The target was YedF, a sulfurtransferase-like selenium metabolism protein from Planctomycetota: MARSCVESLGNKKRAAYTPDMSTLIVIKRTQLGEGDPALGQKVLGTFLRKAIAIDELTTIAFFNSGVQLTTAESPVLAELTMLEERGVDILPCGTCAEHYGITPAVGKISNMDDIIMEMNRATKIIDL

The starting binder was an antibody Fv: VH: EVTLKESGPALVKPTQTLTLTCTFSGFSFSTGKVRIGWIRQPPGKALEWLANINYNHVDFYNPSLKNRLTISKDTSKNQVVLTMTNMDPVDTATYYCARLSISEETVWGQGTMVTVSS VL: DIQMTQSPSSLSASVGDRVTITCLASEDIYEFLAWYQQKPGKAPKLLIYAADDLASGVPSRFSGSGSGTDYTLTISSLQPEDFATYYCQQFNPLLITFGGGTKVEIK

Here is the predicted structure of the unmutated complex.
């Protein structure tokens, strides 16, 4: 009776489940996908401008060269700022930021422990 | 309800440093990811952005005025402070602070008139 | 630096007229644009944000449109209370730029 068991726990599960839903985006480079950098940057910009439509988007985490997207020189700085204003956490990895010597102009330096915690909370992960 | 209020001297002599304080309520840097900015308007002229400061301590300045401006914040007092050095009569303007937004509504203070004259 | 060229600098119109004000950006600003109304002695009042989103409490006769570098504010039927100066503003977190303003006067 799998359905009956779930329904008898339903009120507590539904209430707790609904407040905990979240989507995490992971960005690992300065472009969407491998290939022509100019195209990859353009497509990434378009994606980020439309990302507010993604259900329960709470967090974007950045690794490796992707942390450079959070800098003052970023071609997507306005897009990330818009998402941050809408409540999306912008989290460049601290180790990666130190390696590239960058200071974020949007978001807040994070660390692997906190980003893994966000990965554990997420009900959906979109890996770019 | 979000409010911002500018305070500072109404009269400044040429070459002096202007210090303006924006005191705000209804939000804080600790409860939101906010930007506070300063905009001025000389009498009868267009709006000119001066500077803004973000919740994460990142400062941005109008490039034409960068060498004269410093913006800072006091999170515990809900205040943002602008200093502008070497004031000149052409800097006579109404000075506004605002909670800036790209995707939501910007909220303005009422403004404070600053006159620069001998 | 992104420059905003606003036109016309002034216009005269009658109550009931359709009024159109334009802003041209020096580069693509991806609809990160706002329109403000300002009356003498008052702070600017937001009309439109994100190029076409009407701010809270703003009458439906105001509308915004445009994309890329070309943006337009339209007042579909000018009212006596609409005499004001109008500004466009682009938002780039590094640099905020206002248009030069359009003064709307009644004829």
């Amino acid at each position: 009776m799998a359905r009956s068991c779930v329904e008898s726990l339903g009120n507590k599960k539904r209430a707790a489940y609904t407040p905990d839903m979240s989507t995490l985006i992971v960005i690992k480079r300065t472009q969407l996908g491998e290939g022509d950098p100019a195209l990859g940057q353009k497509v990434l910009g378009t994606f980020l401008r439309k990302a507010i439509a993604i259900d329960e988007l709470t967090t974007i985490a950045f690794f490796n060269s992707g942390v450079q997207l959070t800098t003052a020189e970023s071609p997507v700085l306005a897009e990330l700022t818009m998402l941050e204003e809408r409540g999306v956490d912008i989290l460049p990895c601290g180790t990666c930021a130190e390696h590239y010597g960058i200071t974020p102009a949007v978001g807040k330096i994070s660390n692997m422990d906190d980003i893994i915690m966000e990965m554990n909370r997420a009900t959906k992960i979109i890996d770019l | 309800e979000v409010t911002l209020k500018e305070s500072g001297p109404a009269l400044v002599k040429p070459t002096q440093t202007l210090t303006l304080t924006c005191t705000f309520s209804g939000f804080s840097f600790s409860t939101g990811k906010v930007r506070i900015g300063w905009i001025r308007q000389p009498p009868g002229k267009a709006l000119e952005w001066l500077a803004n400061i973000n919740y994460n301590h990142v400062d941005f300045y109008n490039p034409s005025l960068k060498n004269r401006l410093t913006i800072s914040k006091d999170t515990s007092k809900n205040q943002v402070v602008l200093t502008m050095t070497n004031m000149d009569p052409v800097d006579t303007a109404t000075y506004y602070c605002a909670r800036l937004s790209i995707s939501e509504e910007t909220v303005w203070g009422q403004g404070t008139m600053v006159t620069v004259s001998s | 630096d992104i420059q905003m060229t606003q036109s016309p600098s002034s216009l005269s119109a009658s109550v009931g007229d359709r009024v159109t004000i334009t802003c041209l950006a020096s580069e693509d600003i991806y609809e990160f644009l706002a329109w403000y109304q300002q009356k003498p002695g008052k702070a600017p009042k937001l009309l439109i944000y994100a190029a076409d989103d009407l701010a809270s409490g703003v009458p439906s006769r105001f509308s915004g449109s445009g994309s890329g570098t070309d943006y337009t504010l339209t007042i579909s039927s000018l009212q006596p209370e609409d005499f004001a100066t109008y500004y466009c503003q682009q938002f780039n977190p590094l640099l905020i730029t206002f248009g030069g303003g359009t003064k709307v006067e009644i004829k």

Binder residues are marked HC (heavy chain) or LC (light chain) and numbered sequentially along each chain; unmarked residues belong to the target. All structures, and the effect of every swap on binding, were computed rather than measured.

The site centered on the target helix running through L77 to R86. HC I102, LC F32 and LC P93 covered a largely nonpolar patch made of L77, A78, T81 and M82. Beside it, E85 accepted hydrogen bonds from CDR-H3 and formed a salt bridge with HC R35. HC K33 and HC Y55 met E84, with the lysine also pairing with D89. At the edges, CDR-H2 reached the loop containing A105 and G107, LC Y30 lay against R49, and LC L94 touched A72.

## Candidate 1: HC 35, 55 and 103

The combination HC R35->F/HC Y55->H/HC S103->E was predicted to be tolerated, and the starting design remained the baseline. HC F35 kept contact with T81 but could not pair with E85, HC H55 only grazed E84, and HC K33 lost its salt bridge to D89. In return, HC E103 paired with R86 and rested on M82, while CDR-H2 gained contacts with A72, P104 and A105. Gains and losses may have cancelled.

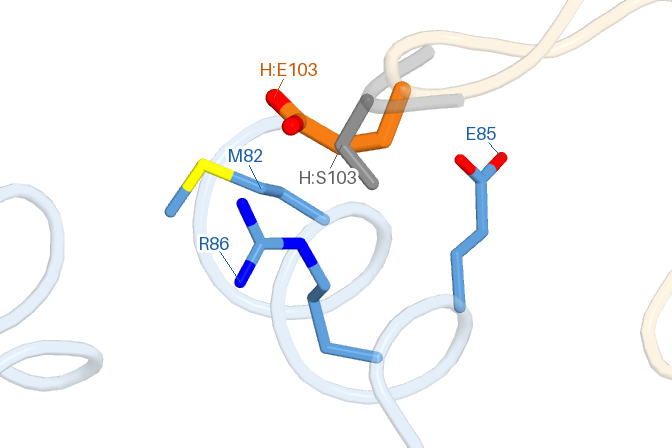
HC S103->E beside M82, E85 and R86, with the old side chain in gray, the new one in orange and target residues in blue. Throughout, dashed lines are the polar contacts of just the one model drawn; the text goes by what most predictions agree on, which may be fewer bonds.

## Candidate 2: HC 104

With HC E104->G, predicted affinity was far lower. The glutamate had only brushed E85 and R86, yet the variant could not be placed reliably on the target. Direct contacts did not explain the loss; glycine may have made CDR-H3 too flexible to hold its binding shape.

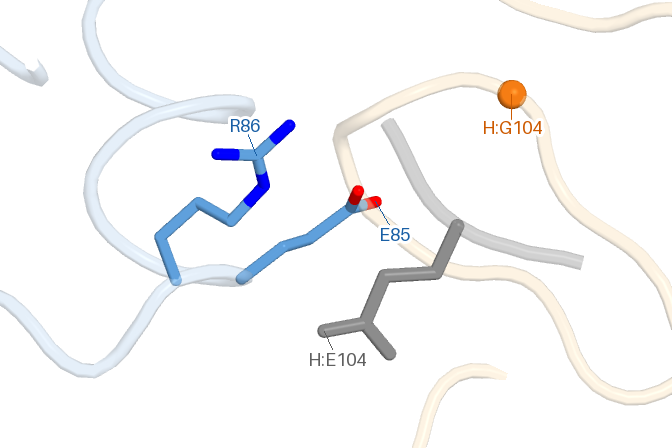
HC E104->G near E85 and R86, laid onto the baseline pose.

## Candidate 3: HC 102

HC I102->R was predicted to be severely damaging. The isoleucine had nestled against A78, T81, M82 and E85, and no dependable bound arrangement emerged with arginine. A long, charged side chain probably fitted poorly on this patch, where it would have to shed water for little return.

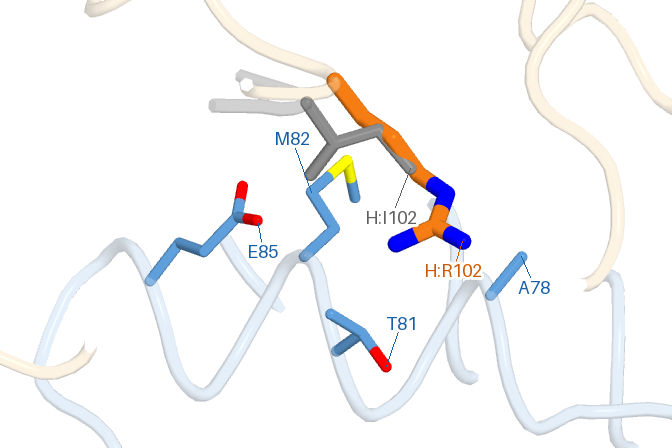
HC I102->R with A78, T81, M82 and E85.

## Candidate 4: LC 30, 32 and 93

The calculation disfavored LC Y30->Q/LC F32->Y/LC P93->M. LC Q30 barely reached R49, although LC Y32 picked up that contact while keeping A78, E79 and M82. LC M93 lay against E73 instead of L77, A78 and T81, and LC L94 moved from A72 to T81. Poorer coverage of the helix was a plausible cause, but the three swaps could not be separated.

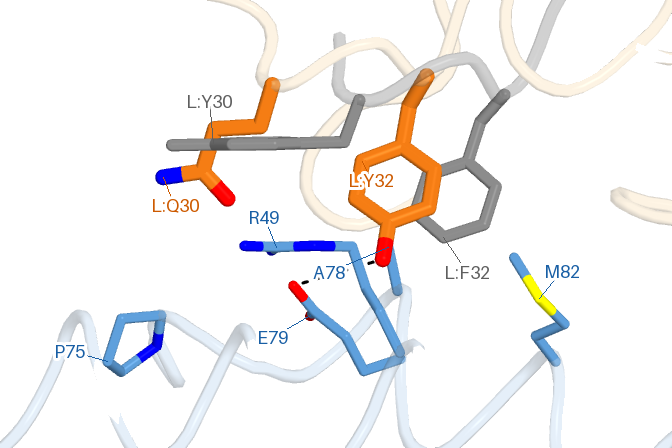
LC Y30->Q/LC F32->Y among R49, P75, A78, E79 and M82.

## Candidate 5: HC 56

HC N56->L was predicted to be advantageous, and this candidate became the baseline. The asparagine's hydrogen bond to the G107 backbone gave way to leucine packing against A105 and V106. HC N54 also gained a hydrogen bond to the A105 backbone, while LC L94 left A72. The new grip on the target loop apparently outweighed what was lost.

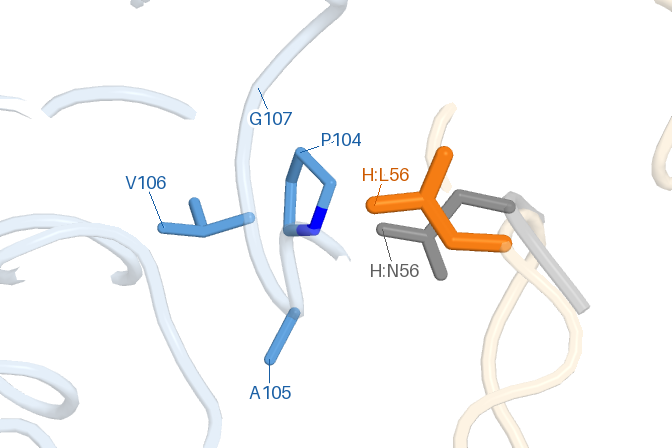
HC N56->L beside P104, A105, V106 and G107.

## Candidate 6: HC 33, HC 102 and LC 30

Together, HC K33->R/HC I102->N/LC Y30->E were predicted to be very harmful. In the baseline, HC K33 had paired with E84 and D89, HC I102 had covered T81 and M82, and LC Y30 had leaned on R49. With all three altered, the model found no convincing placement, and no single swap could be blamed from this result alone.

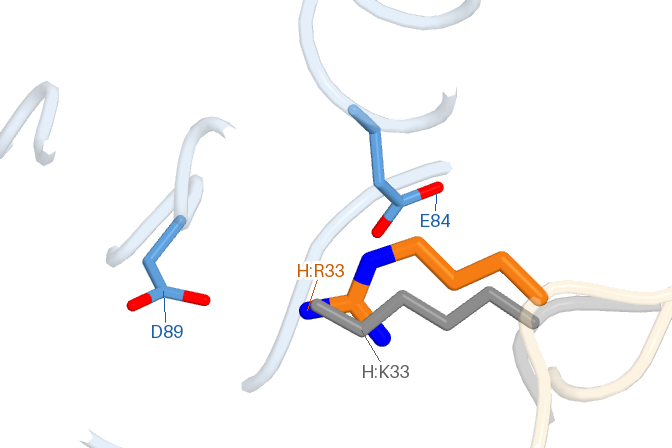
HC K33->R near E84 and D89, superimposed on the baseline pose.

## Candidate 7: HC 33

HC K33->Y was predicted to be harmless but brought no clear gain, so the lysine stayed. Tyrosine preserved the packing against E84 while giving up the salt bridges to E84 and D89. Those bridges may have contributed little overall, as is common when water competes for surface charges.

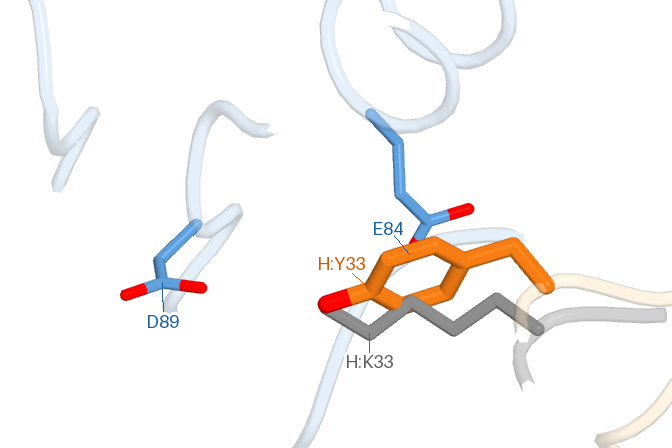
HC K33->Y with E84 and D89.

## Candidate 8: HC 35

Predicted affinity was higher with HC R35->Q, which joined HC L56 in the baseline. By this stage the arginine no longer showed its original salt bridge to E85 and only skimmed T81. Glutamine made similarly faint contact with T81 and E85, so the contacts offered no clear explanation. Removing a bulky, poorly paired charge may have lowered the cost of forming the interface.

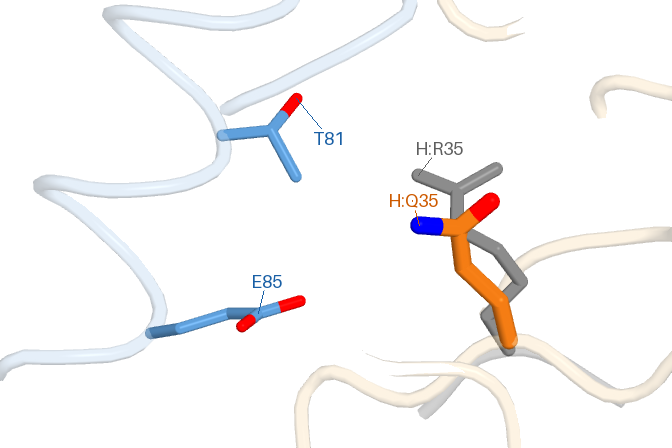
HC R35->Q near T81 and E85.

## Candidate 9: HC 102

HC I102->A was disfavored by the calculation. Alanine retained the backbone hydrogen bond to E85 and the contact with M82 but no longer reached A78 or T81. Nearby, HC S103 settled on M82 and LC P93 on A78, while LC L94 lost T81. These adjustments seemingly could not replace the nonpolar bulk of isoleucine.

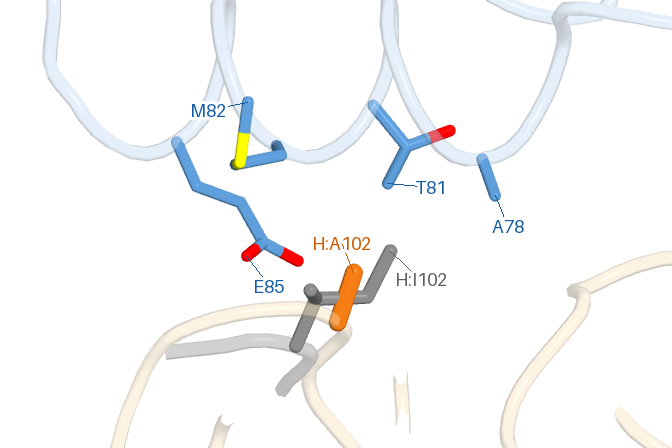
HC I102->A with A78, T81, M82 and E85.

## Candidate 10: HC 102

Made alone, HC I102->N gave far lower predicted affinity. Where isoleucine had covered A78, T81 and M82, asparagine yielded no trustworthy complex, so this swap could have sufficed to undo candidate 6. Asparagine is nearer to isoleucine in size than alanine is, which suggested, along with the arginine result, that polarity cost more here than lost volume.

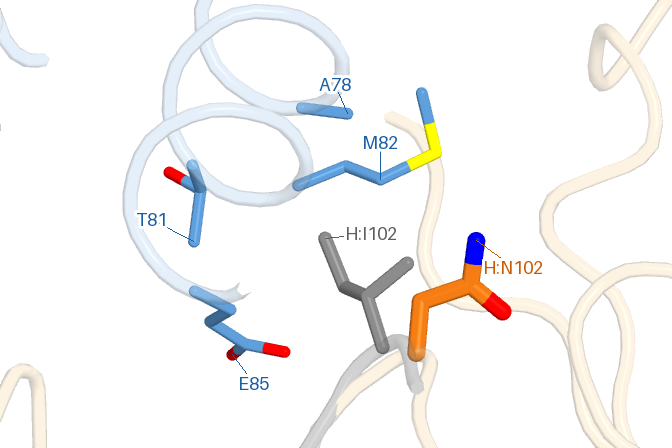
HC I102->N near A78, T81, M82 and E85, laid onto the baseline pose.

## Candidate 11: LC 50

LC A50->D was predicted to be highly damaging. The alanine had made no steady contact with the target, whereas the aspartate formed a salt bridge with R86, so the contacts did not account for the outcome. One possibility was that desolvating a carboxylate, in a loop already carrying LC D52 and LC D53, cost more than the bridge returned.

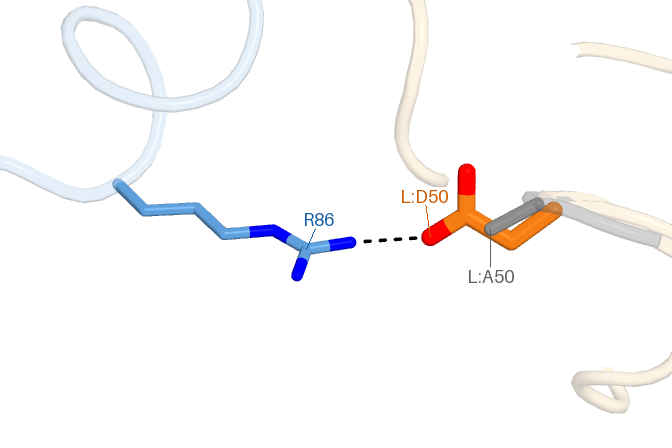
LC A50->D beside R86.

## Candidate 12: LC 94

The calculation strongly disfavored LC L94->D. In the current baseline the leucine sat against L77, A78 and T81, and with aspartate the binder had no well-defined position. The swap probably both removed hydrophobic packing and brought a charge onto a patch with nothing to balance it.

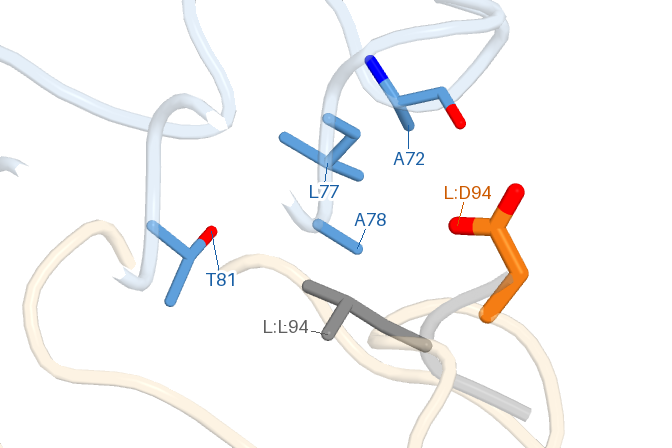
LC L94->D near A72, L77, A78 and T81, superimposed on the baseline pose.

## Candidate 13: HC 32, 56 and 59

HC G32->T/HC L56->N/HC D59->K was predicted to be helpful, and all three swaps entered the baseline. The restored HC N56 traded the leucine's packing on A105 and V106 for hydrogen bonds to the backbone of P104 and G107. The other two positions had no steady target contact before or after. Threonine may have stiffened CDR-H1, and lysine may have improved the charge balance, but neither was tested alone. Since leucine had been favored in candidate 5, the gain could not simply be assigned to asparagine.

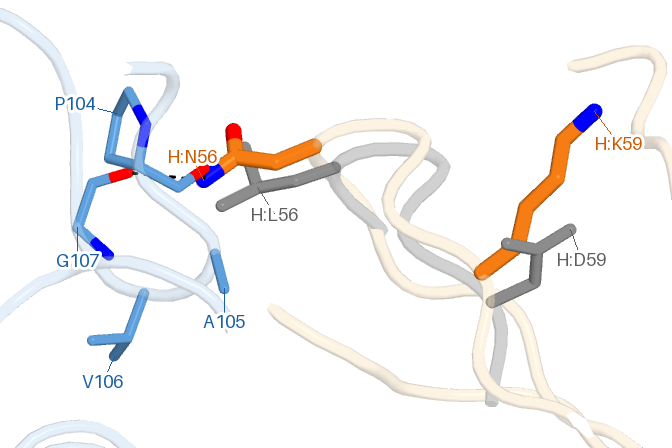
HC L56->N/HC D59->K with P104, A105, V106 and G107.

## Candidate 14: LC 30

After LC Y30->D, predicted affinity was much lower. Aspartate kept the tyrosine's contact with R49 and added a salt bridge to it, but also came close to the negatively charged E79. That repulsion, perhaps with the loss of the aromatic ring, likely outweighed the new pairing.

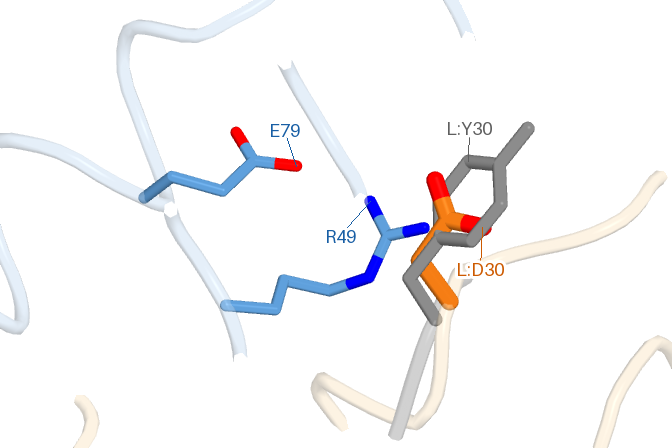
LC Y30->D with R49 and E79.

## Candidate 15: HC 55

HC Y55->W was predicted to be harmful. Tryptophan kept the packing and hydrogen bond with E84 and reached K108, but lacked the tyrosine's bond to the G107 backbone. The binder shifted, breaking the bonds from HC N54 to A105 and from HC N56 to P104. HC F60 moved from A72 to A105, and LC P93 gained L77 and A78. The larger ring appeared to have disturbed a hydrogen-bond network that the added packing could not replace.

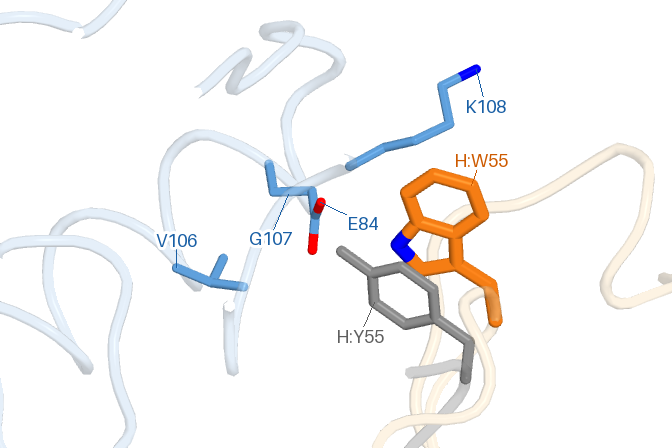
HC Y55->W among E84, V106, G107 and K108.

## The resulting design

Candidate 13 was the best overall: VH: EVTLKESGPALVKPTQTLTLTCTFSGFSFSTTKVQIGWIRQPPGKALEWLANINYNHVKFYNPSLKNRLTISKDTSKNQVVLTMTNMDPVDTATYYCARLSISEETVWGQGTMVTVSS VL: DIQMTQSPSSLSASVGDRVTITCLASEDIYEFLAWYQQKPGKAPKLLIYAADDLASGVPSRFSGSGSGTDYTLTISSLQPEDFATYYCQQFNPLLITFGGGTKVEIK

It differed from the start by HC G32->T/HC R35->Q/HC D59->K. Its predicted affinity was far higher, and its interface was modelled with confidence.

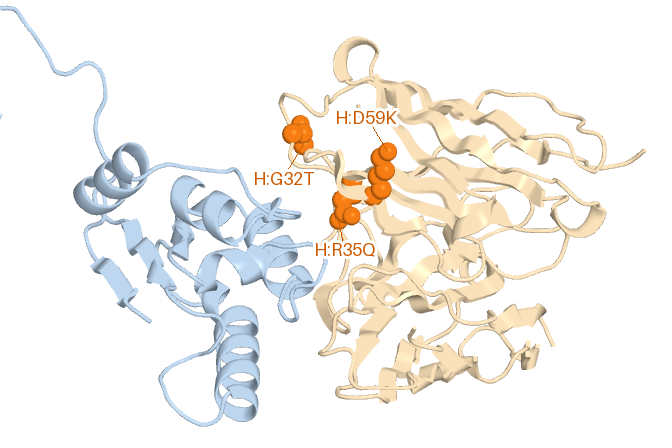
The final complex, with the target in pale blue, the binder in pale orange and the side chains that differ from the start as orange spheres.

## What the predictions favored

The predictions favored hydrophobic cover for the target helix, with HC I102 over A78, T81 and M82 and LC L94 over L77, A78 and T81. The aromatic LC Y30 and LC F32 extended that cover to R49. Around it, the best design used hydrogen bonds: HC S101, HC S103 and the CDR-H3 backbone held E85, HC Y55 held E84, and HC N54, HC Y55 and HC N56 engaged the backbone of the loop from P104 to G107. Leucine also served at HC 56, glutamine was preferred to arginine at HC 35, and HC 33 accepted lysine or tyrosine.

The calculations argued against polar or small side chains at HC 102, glycine at HC 104, tryptophan at HC 55, and aspartate at LC 30, LC 50 or LC 94. Although LC D53 paired with R86 in the best design, no swap that added a salt bridge raised predicted affinity. Keeping the nonpolar core and its surrounding hydrogen bonds was the better-supported course.